Edits to a minibinder against a bacterial Imm32 family immunity protein

The starting design is an 87-residue minibinder that lays its second helix and two loops against a largely loop-built surface of a bacterial Imm32 family immunity protein. All structures and binding outcomes described here are computed; none is measured.

Starting design: MEKEKKEFLEKVKPYKEKAGNTEQQARRIFRLFVEFKKENGNKPSYEEIYDFLKEKLLGYYDNKHSPPAFELFLVIVDFLYDFVKRN

Target: MDKHISIVPYDPTQGIRLLWDDGFIISVQGDHDTVVIQANQAGLLTLARHCLTLAQATVPPGTHLHLDPATDLEDDSIPLILAKIADERSA

The two are predicted to dock like this:
Amino acid sequence: MDKHISIVPYDPTQGIRLLWDDGFIISVQGDHDTVVIQANQAGLLTLARHCLTLAQATVPPGTHLHLDPATDLEDDSIPLILAKIADERSA
Amino acid sequence: MEKEKKEFLEKVKPYKEKAGNTEQQARRIFRLFVEFKKENGNKPSYEEIYDFLKEKLLGYYDNKHSPPAFELFLVIVDFLYDFVKRN
Repeated sequence: MDKHISIVPYDPTQGIRLLWDDGFIISVQGDHDTVVIQANQAGLLTLARHCLTLAQATVPPGTHLHLDPATDLEDDSIPLILAKIADERSA
Repeated sequence: MEKEKKEFLEKVKPYKEKAGNTEQQARRIFRLFVEFKKENGNKPSYEEIYDFLKEKLLGYYDNKHSPPAFELFLVIVDFLYDFVKRN
């Protein structure tokens, strides 16, 4: 069966609107070689939703989301930024 | 402290959808602030509170594409400064 994820359509007069699934757990760990994102089901759905929210065609390039340790992410996490960049030609 | 925590949760509750702040996140914010207050002599200044929250809630502070997120940041600063003044 298909999985449905609701997103808030982007409205530039209201800005980015984020929905977090209740009970989300997201941990971000990293070293100089690897980033590991670990999450429960609600956390994974939340991350997917945030990506879809940024991916909307009307969201301006440069829009970014900060996921902060100890509030959004588990205490031992490094910060995570999800950012939309412009489409550009291969250099 | 339980009374002040409940007041905080009620104050931020309207921002769940418009600024993306769940009760889970609000409880963590309050916990972080209580720890900060304790580590800073229980009487941090307004500027110390603002700078602490700016650092810890960067997602609300530096969200120039979401006016409600920055509104929530300011609501939190105002509430927690008032909490310090009363205690």

On the binder's second helix, Q24 and Q25 lie against target F24, Q25 also reaches target W20 and D72, and R28 and R31 form salt bridges with target E74 and D75. Binder K16 pairs with target D22. The binder loop from L57 to S66 runs past target T71, D68 and H66 to the backbone of target I16. Each mutant is made from the running best and compared with it.

The first mutant combines K18R and D62L. Binder K18 only grazes target R17, while D62, in another loop, hydrogen-bonds to target H66. Predicted affinity is far lower, and the binder has no reliable placement. Replacing a hydrogen-bonding carboxylate with leucine is a plausible cause, though the edits are not separated.

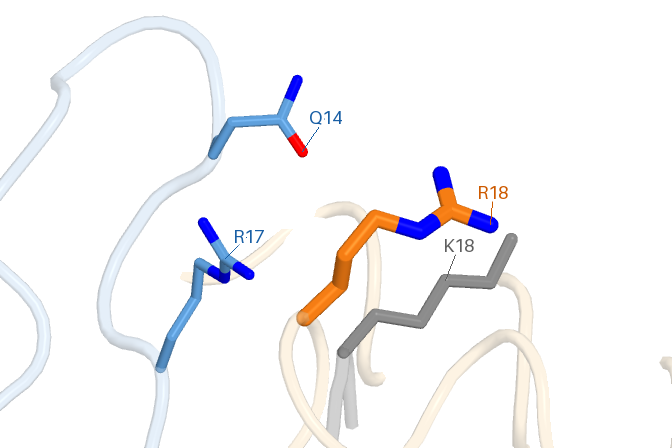
K18R near target Q14 and R17, with the old side chain gray, the new one orange and target residues blue. The close-ups each come from a single predicted structure, whose polar contacts are dashed; only those that persist from model to model count as bonds in the text.

Q24F replaces the helix glutamine that rests on target F24 and bonds to its backbone, and L57D replaces a loop leucine lying against target T71. The pair comes out far behind in the prediction, with no settled binding mode. Phenylalanine cannot keep the hydrogen bond, and aspartate may be repelled by nearby target D68.

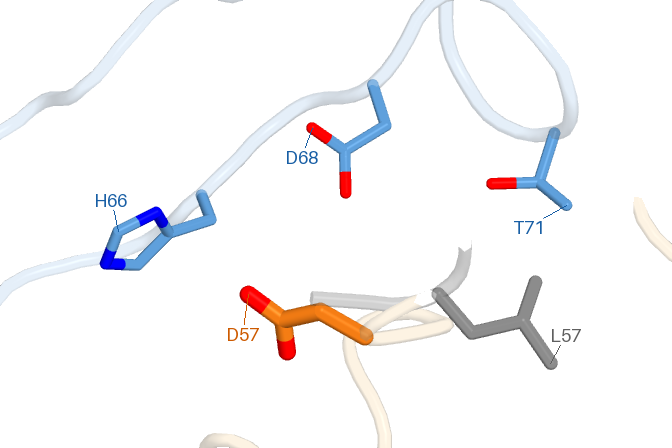
L57D with target H66, D68 and T71.

K18M and K64E change two loop lysines, the first brushing target R17 and the second lacking a steady partner. The combination is computed to be strongly unfavorable and yields no dependable complex. The contacts do not explain this, although losing positive charge could matter against an acidic site.

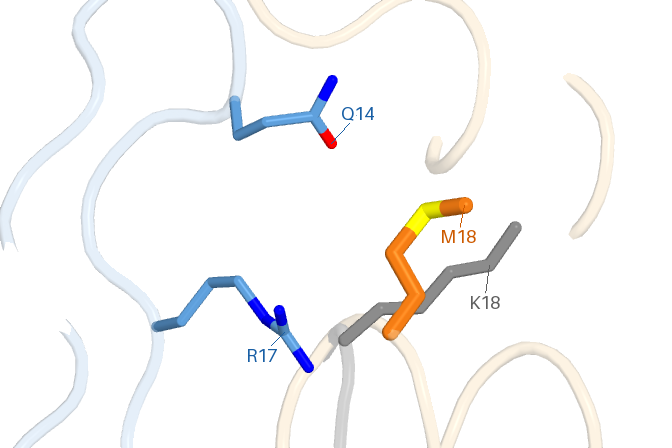
K18M beside target Q14 and R17.

K18Y alters the same lysine near target R17, while I29S shortens a second-helix residue resting on target T71. Predicted affinity is much lower, and the docking is uncertain. Serine probably leaves the threonine less well covered, but the tyrosine may also contribute.

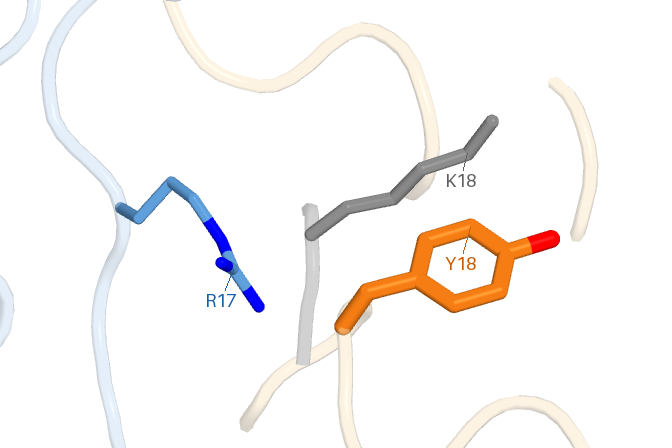
K18Y next to target R17.

G59R adds a side chain to a loop glycine whose backbone bonds to target D68, and P67Q replaces a fourth-helix proline that skims target Q14. This mutant comes out ahead in the prediction and becomes the running best. R59 keeps the backbone bond, lies against target W20 and H66, and forms a salt bridge with target D72. Binder R28 gains bonds to the backbone of target P69 and A70 but loses its bridge to target E74. Since Q67 stays peripheral, the likelier source of the gain is arginine, which suits a spot lined by rings and a carboxylate.

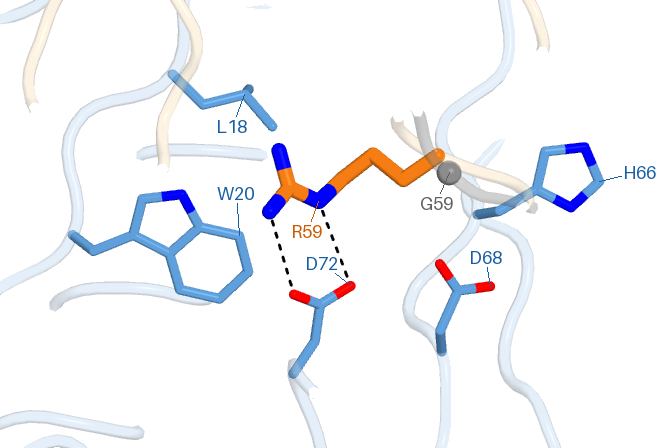
G59R among target L18, W20, H66, D68 and D72.

K18R returns at the fringe of target R17, now with Q24E at the glutamine bonded to target F24. Predicted affinity is about the same, and neither edit is kept. R18 remains marginal, E24 makes no lasting contact, and binder D62 settles against target H66. The glutamine's contacts appear dispensable here. The result also points toward D62L as the first mutant's problem, though the background differs.

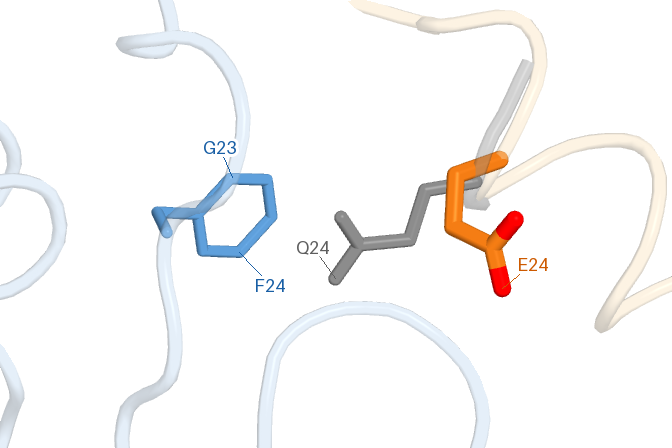
Q24E with target G23 and F24.

R28K and R59Y replace two arginines. Binder R28 bonds to the backbone of target P69, A70, T71 and L73 and pairs with target D75, while R59 spans target W20, H66 and D72. The mutant falls far behind in the prediction. K28 keeps the salt bridge but only some backbone bonds, and Y59 touches target L18 and H66 while losing W20 and D72. Both sites may need arginine's combination of charge and branched hydrogen-bond donors.

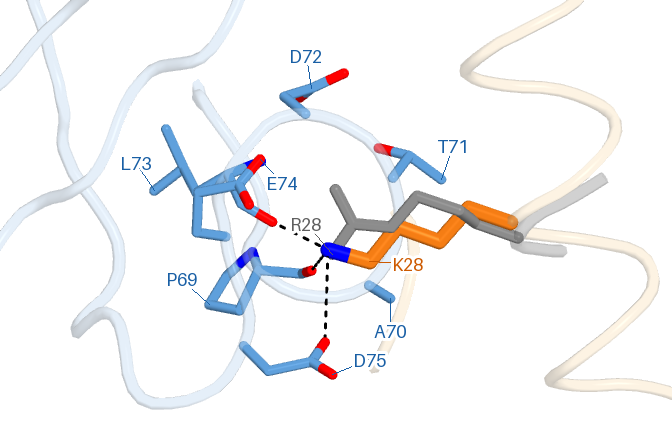
R28K along the target loop from P69 to D75.

Q25V removes a helix glutamine that touches target W20, F24 and T71 and bonds to target D72. It comes with L58Y, at a loop residue contacting target H66 and D68. Predicted affinity is far lower, with no trustworthy pose. Valine lacks glutamine's reach and amide, and tyrosine may crowd the loop.

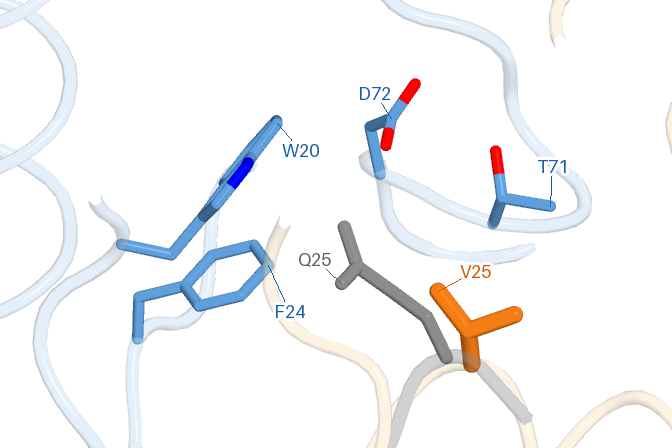
Q25V among target W20, F24, T71 and D72.

L58A trims the leucine on target H66, and R59G removes the side chain against target W20, H66 and D72. Together they are computed to be unfavorable. Both positions retain only their backbone bonds to target D68, and binder R28 returns toward its starting contacts. Because Q67 is still present, this supports a role for R59 in the earlier gain, although L58A may share in the loss.

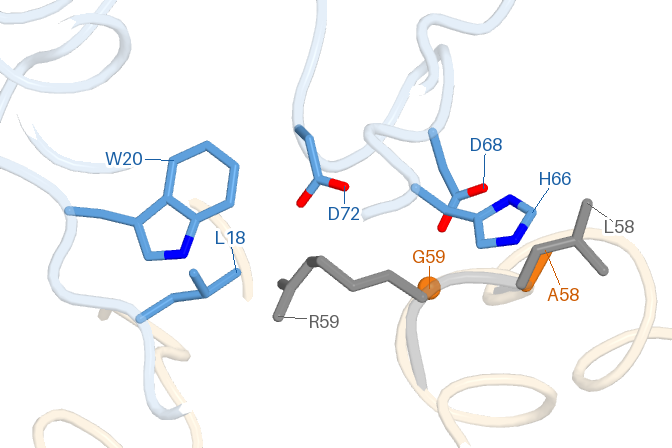
R59G and L58A with target L18, W20, H66, D68 and D72.

R28I changes the arginine that holds the target backbone around A70 and pairs with target D75, and L57I changes a leucine now lightly touching target D68 and T71. The prediction puts this mutant far behind and cannot place it with confidence. Isoleucine can make none of the arginine's polar side-chain contacts, so R28I is the stronger suspect.

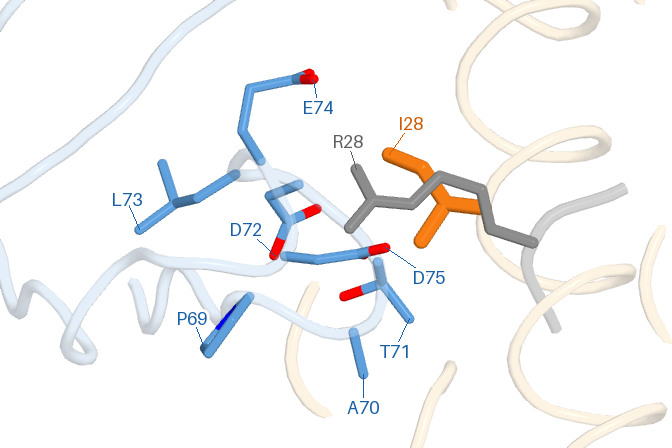
R28I beside target residues P69 through D75.

K16R alters the first-helix lysine paired with target D22. L58P alters the leucine that rests on target H66 and bonds through its backbone to target D68. Predicted affinity is higher, and both edits join the running best. P58 gives up the hydrogen bond but fits against target H66 and D68, and binder Y60 comes to rest on target T71. R16 has no steady contact in this model. Proline may hold the loop in a suitable shape, though its effect is not isolated.

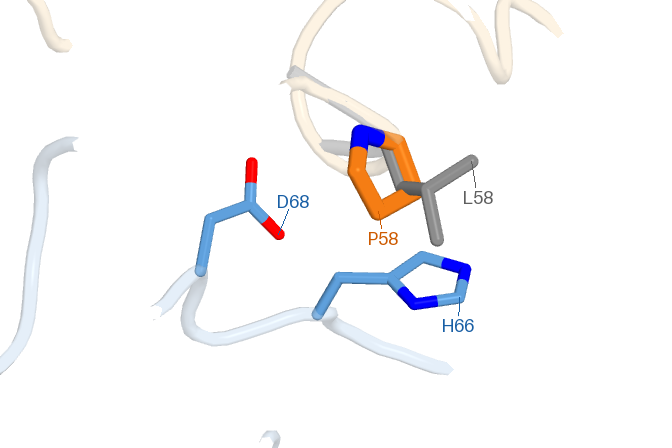
L58P with target H66 and D68.

Q24M replaces the glutamine on target F24, and K56Y replaces a third-helix lysine at the edge of target D68 and A70. The pair is computed to be highly unfavorable, leaving the binding mode unresolved. Losing the glutamine's contacts was tolerated earlier, so a bulky, uncharged residue near target D68 may be the larger problem.

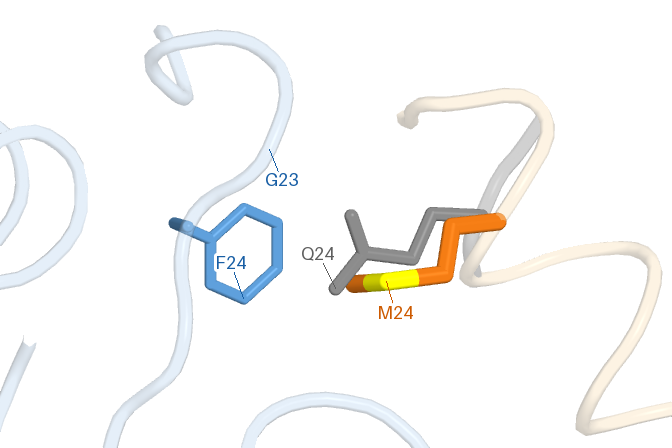
Q24M near target G23 and F24.

Y60M and S66K both fall in the binder loop, where Y60 leans on target T71 and S66 bonds to the backbone of target I16. Predicted affinity is much lower, and no convincing complex emerges. Lysine may be too long for serine's close hydrogen bond, and methionine may support the loop less well than a ring.

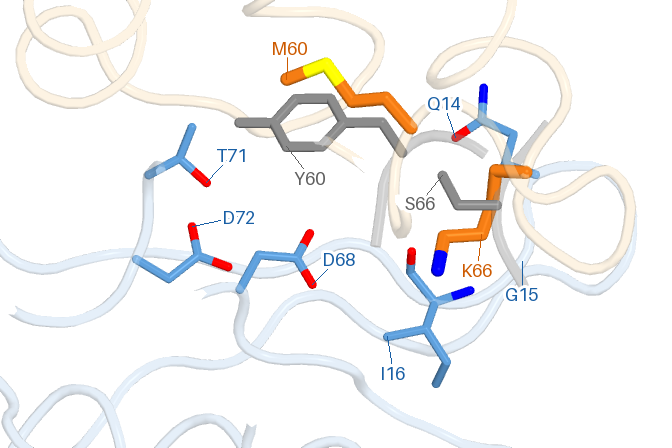
S66K and Y60M with target Q14, G15, I16, D68, T71 and D72.

K56R changes the lysine bordering target D68 and A70, while R59D reverses the charge paired with target D72. This mutant comes out far behind in the prediction. R56 stays peripheral, whereas D59 keeps contact with target H66, loses target W20 and sits close to target D72. Repulsion in place of a salt bridge is the likely reason.

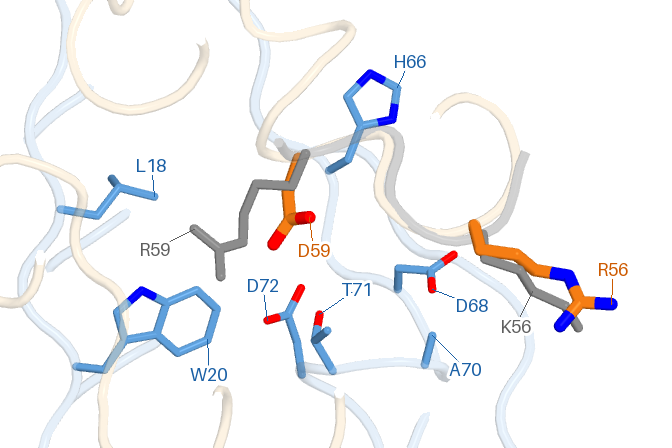
R59D and K56R with target W20, H66, D68, A70 and D72.

L57F enlarges a leucine that skims target D68, A70 and T71, and P58L restores leucine where proline meets target H66 and D68. The result is computed to be strongly unfavorable. F57 presses on target A70 and T71, and L58 regains its backbone bond, but binder Y60 leaves target T71 and binder R28 loses its bond to target A70. The ring may displace its neighbors, or the loop may need proline's stiffness.

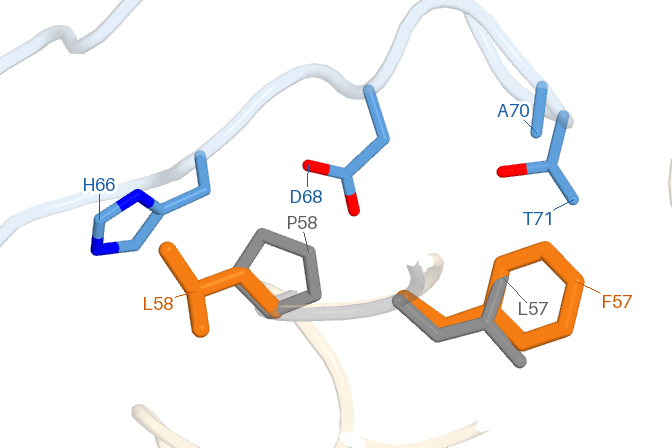
L57F and P58L against target H66, D68, A70 and T71.

Q24K changes the glutamine on target F24, and H65Q changes a loop histidine that contacts target T63 and H64 and pairs backbones with target I16. Predicted affinity is higher, making this the running best. K24 keeps the glutamine's contacts and adds a salt bridge to target E74. Q65 keeps the backbone pairing and bonds to the backbone of target H64. Binder P68 now meets target Q14, while binder Y60 leaves target T71. Lysine's length and charge seem well matched to its site, but either edit could carry the gain.

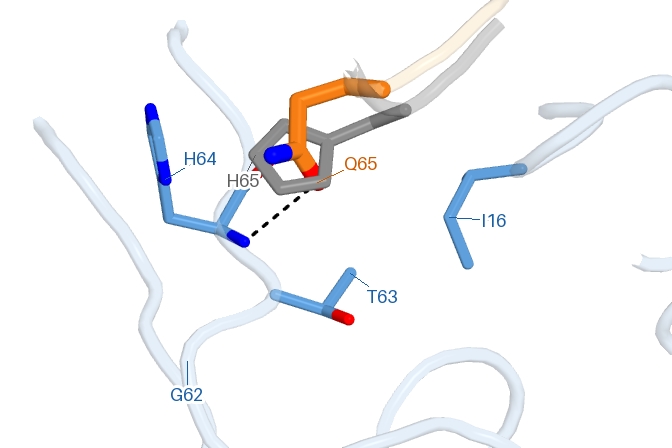
H65Q with target I16, G62, T63 and H64.

R28T shortens the arginine bonded to target P69, A70, L73 and D75, and L57F again enlarges the leucine near target T71. The pair lands far behind in the prediction. T28 touches target A70 and T71 without any of those bonds, F57 meets target T71, and binder K24 loses its bridge to target E74. The missing polar network probably matters, although F57 has appeared in a poor mutant before.

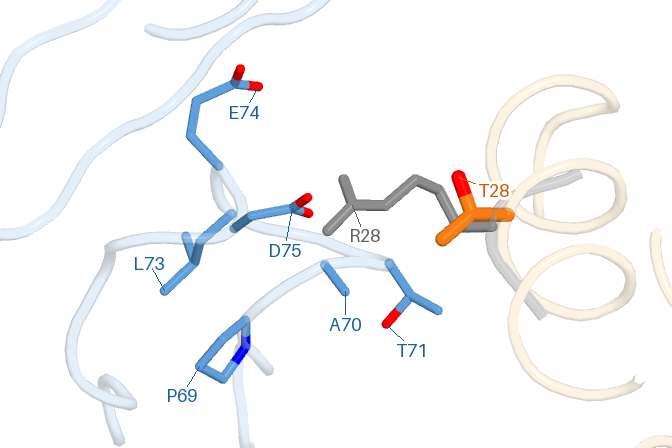
R28T with target P69, A70, T71, L73, E74 and D75.

K56M and L57D alter neighbors that lightly touch target D68 and A70, with L57 also near target T71. Predicted affinity is far lower. M56 rests on target A70, D57 finds no steady partner, and binder R59 slips off target W20. Removing a positive charge and adding a negative one probably sits poorly beside this acidic target loop.

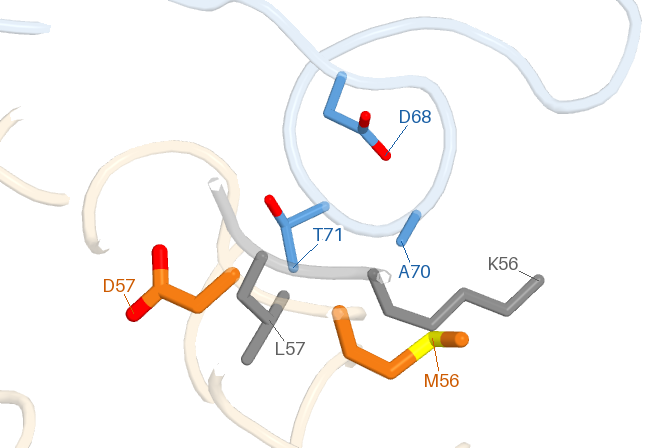
K56M and L57D near target D68, A70 and T71.

R16K restores lysine where arginine now pairs with target D22, and Q25I replaces the glutamine set among target W20, F24, T71 and D72. The mutant is computed to be very unfavorable, with no reliable placement. Lysine made the same salt bridge in earlier designs, so Q25I is the likelier cause: like valine, isoleucine cannot offer a side-chain hydrogen bond to target D72.

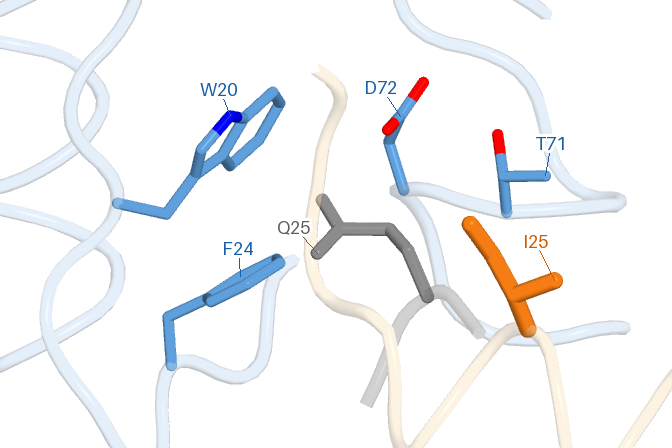
Q25I among target W20, F24, T71 and D72.

The best design overall carries K16R, Q24K, L58P, G59R, H65Q and P67Q, and its predicted affinity is far higher than that of the start, with a confidently modelled interface.

Final design: MEKEKKEFLEKVKPYREKAGNTEKQARRIFRLFVEFKKENGNKPSYEEIYDFLKEKLPRYYDNKQSQPAFELFLVIVDFLYDFVKRN

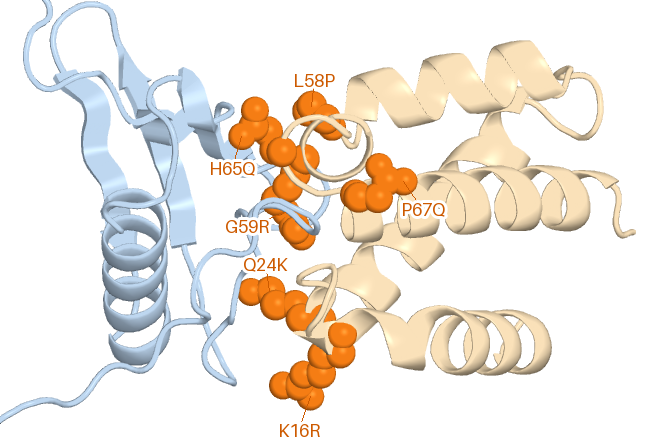
The final complex, with the target pale blue, the binder pale orange and side chains that differ from the start as orange spheres.

The predictions favor a binder that brings positive charge and hydrogen-bond donors to the target's acidic loop from D68 to D75 while covering target W20, F24 and H66. The core appears to be binder Q25, whose amide bonds to target D72, R28, which holds the loop's backbone and pairs with target D75, and R59, which combines ring contacts with a salt bridge to target D72. Around them, the favored design has lysine at 24 for target E74, proline at 58 against target H66 and D68, and glutamine at 65 along target H64. It also keeps nonpolar I29 on target T71, polar D62 by target H64, and basic residues at 16 and 31 facing target D22 and D75.

The predictions disfavor branched nonpolar residues at binder position 25, replacement of R28 even by lysine, aspartate at 57 or 59, and aromatic rings at 56 through 59. Added nonpolar contact does not rescue mutants that give up the central polar bonds. Because every mutant carries two edits, these preferences for individual positions remain inferences.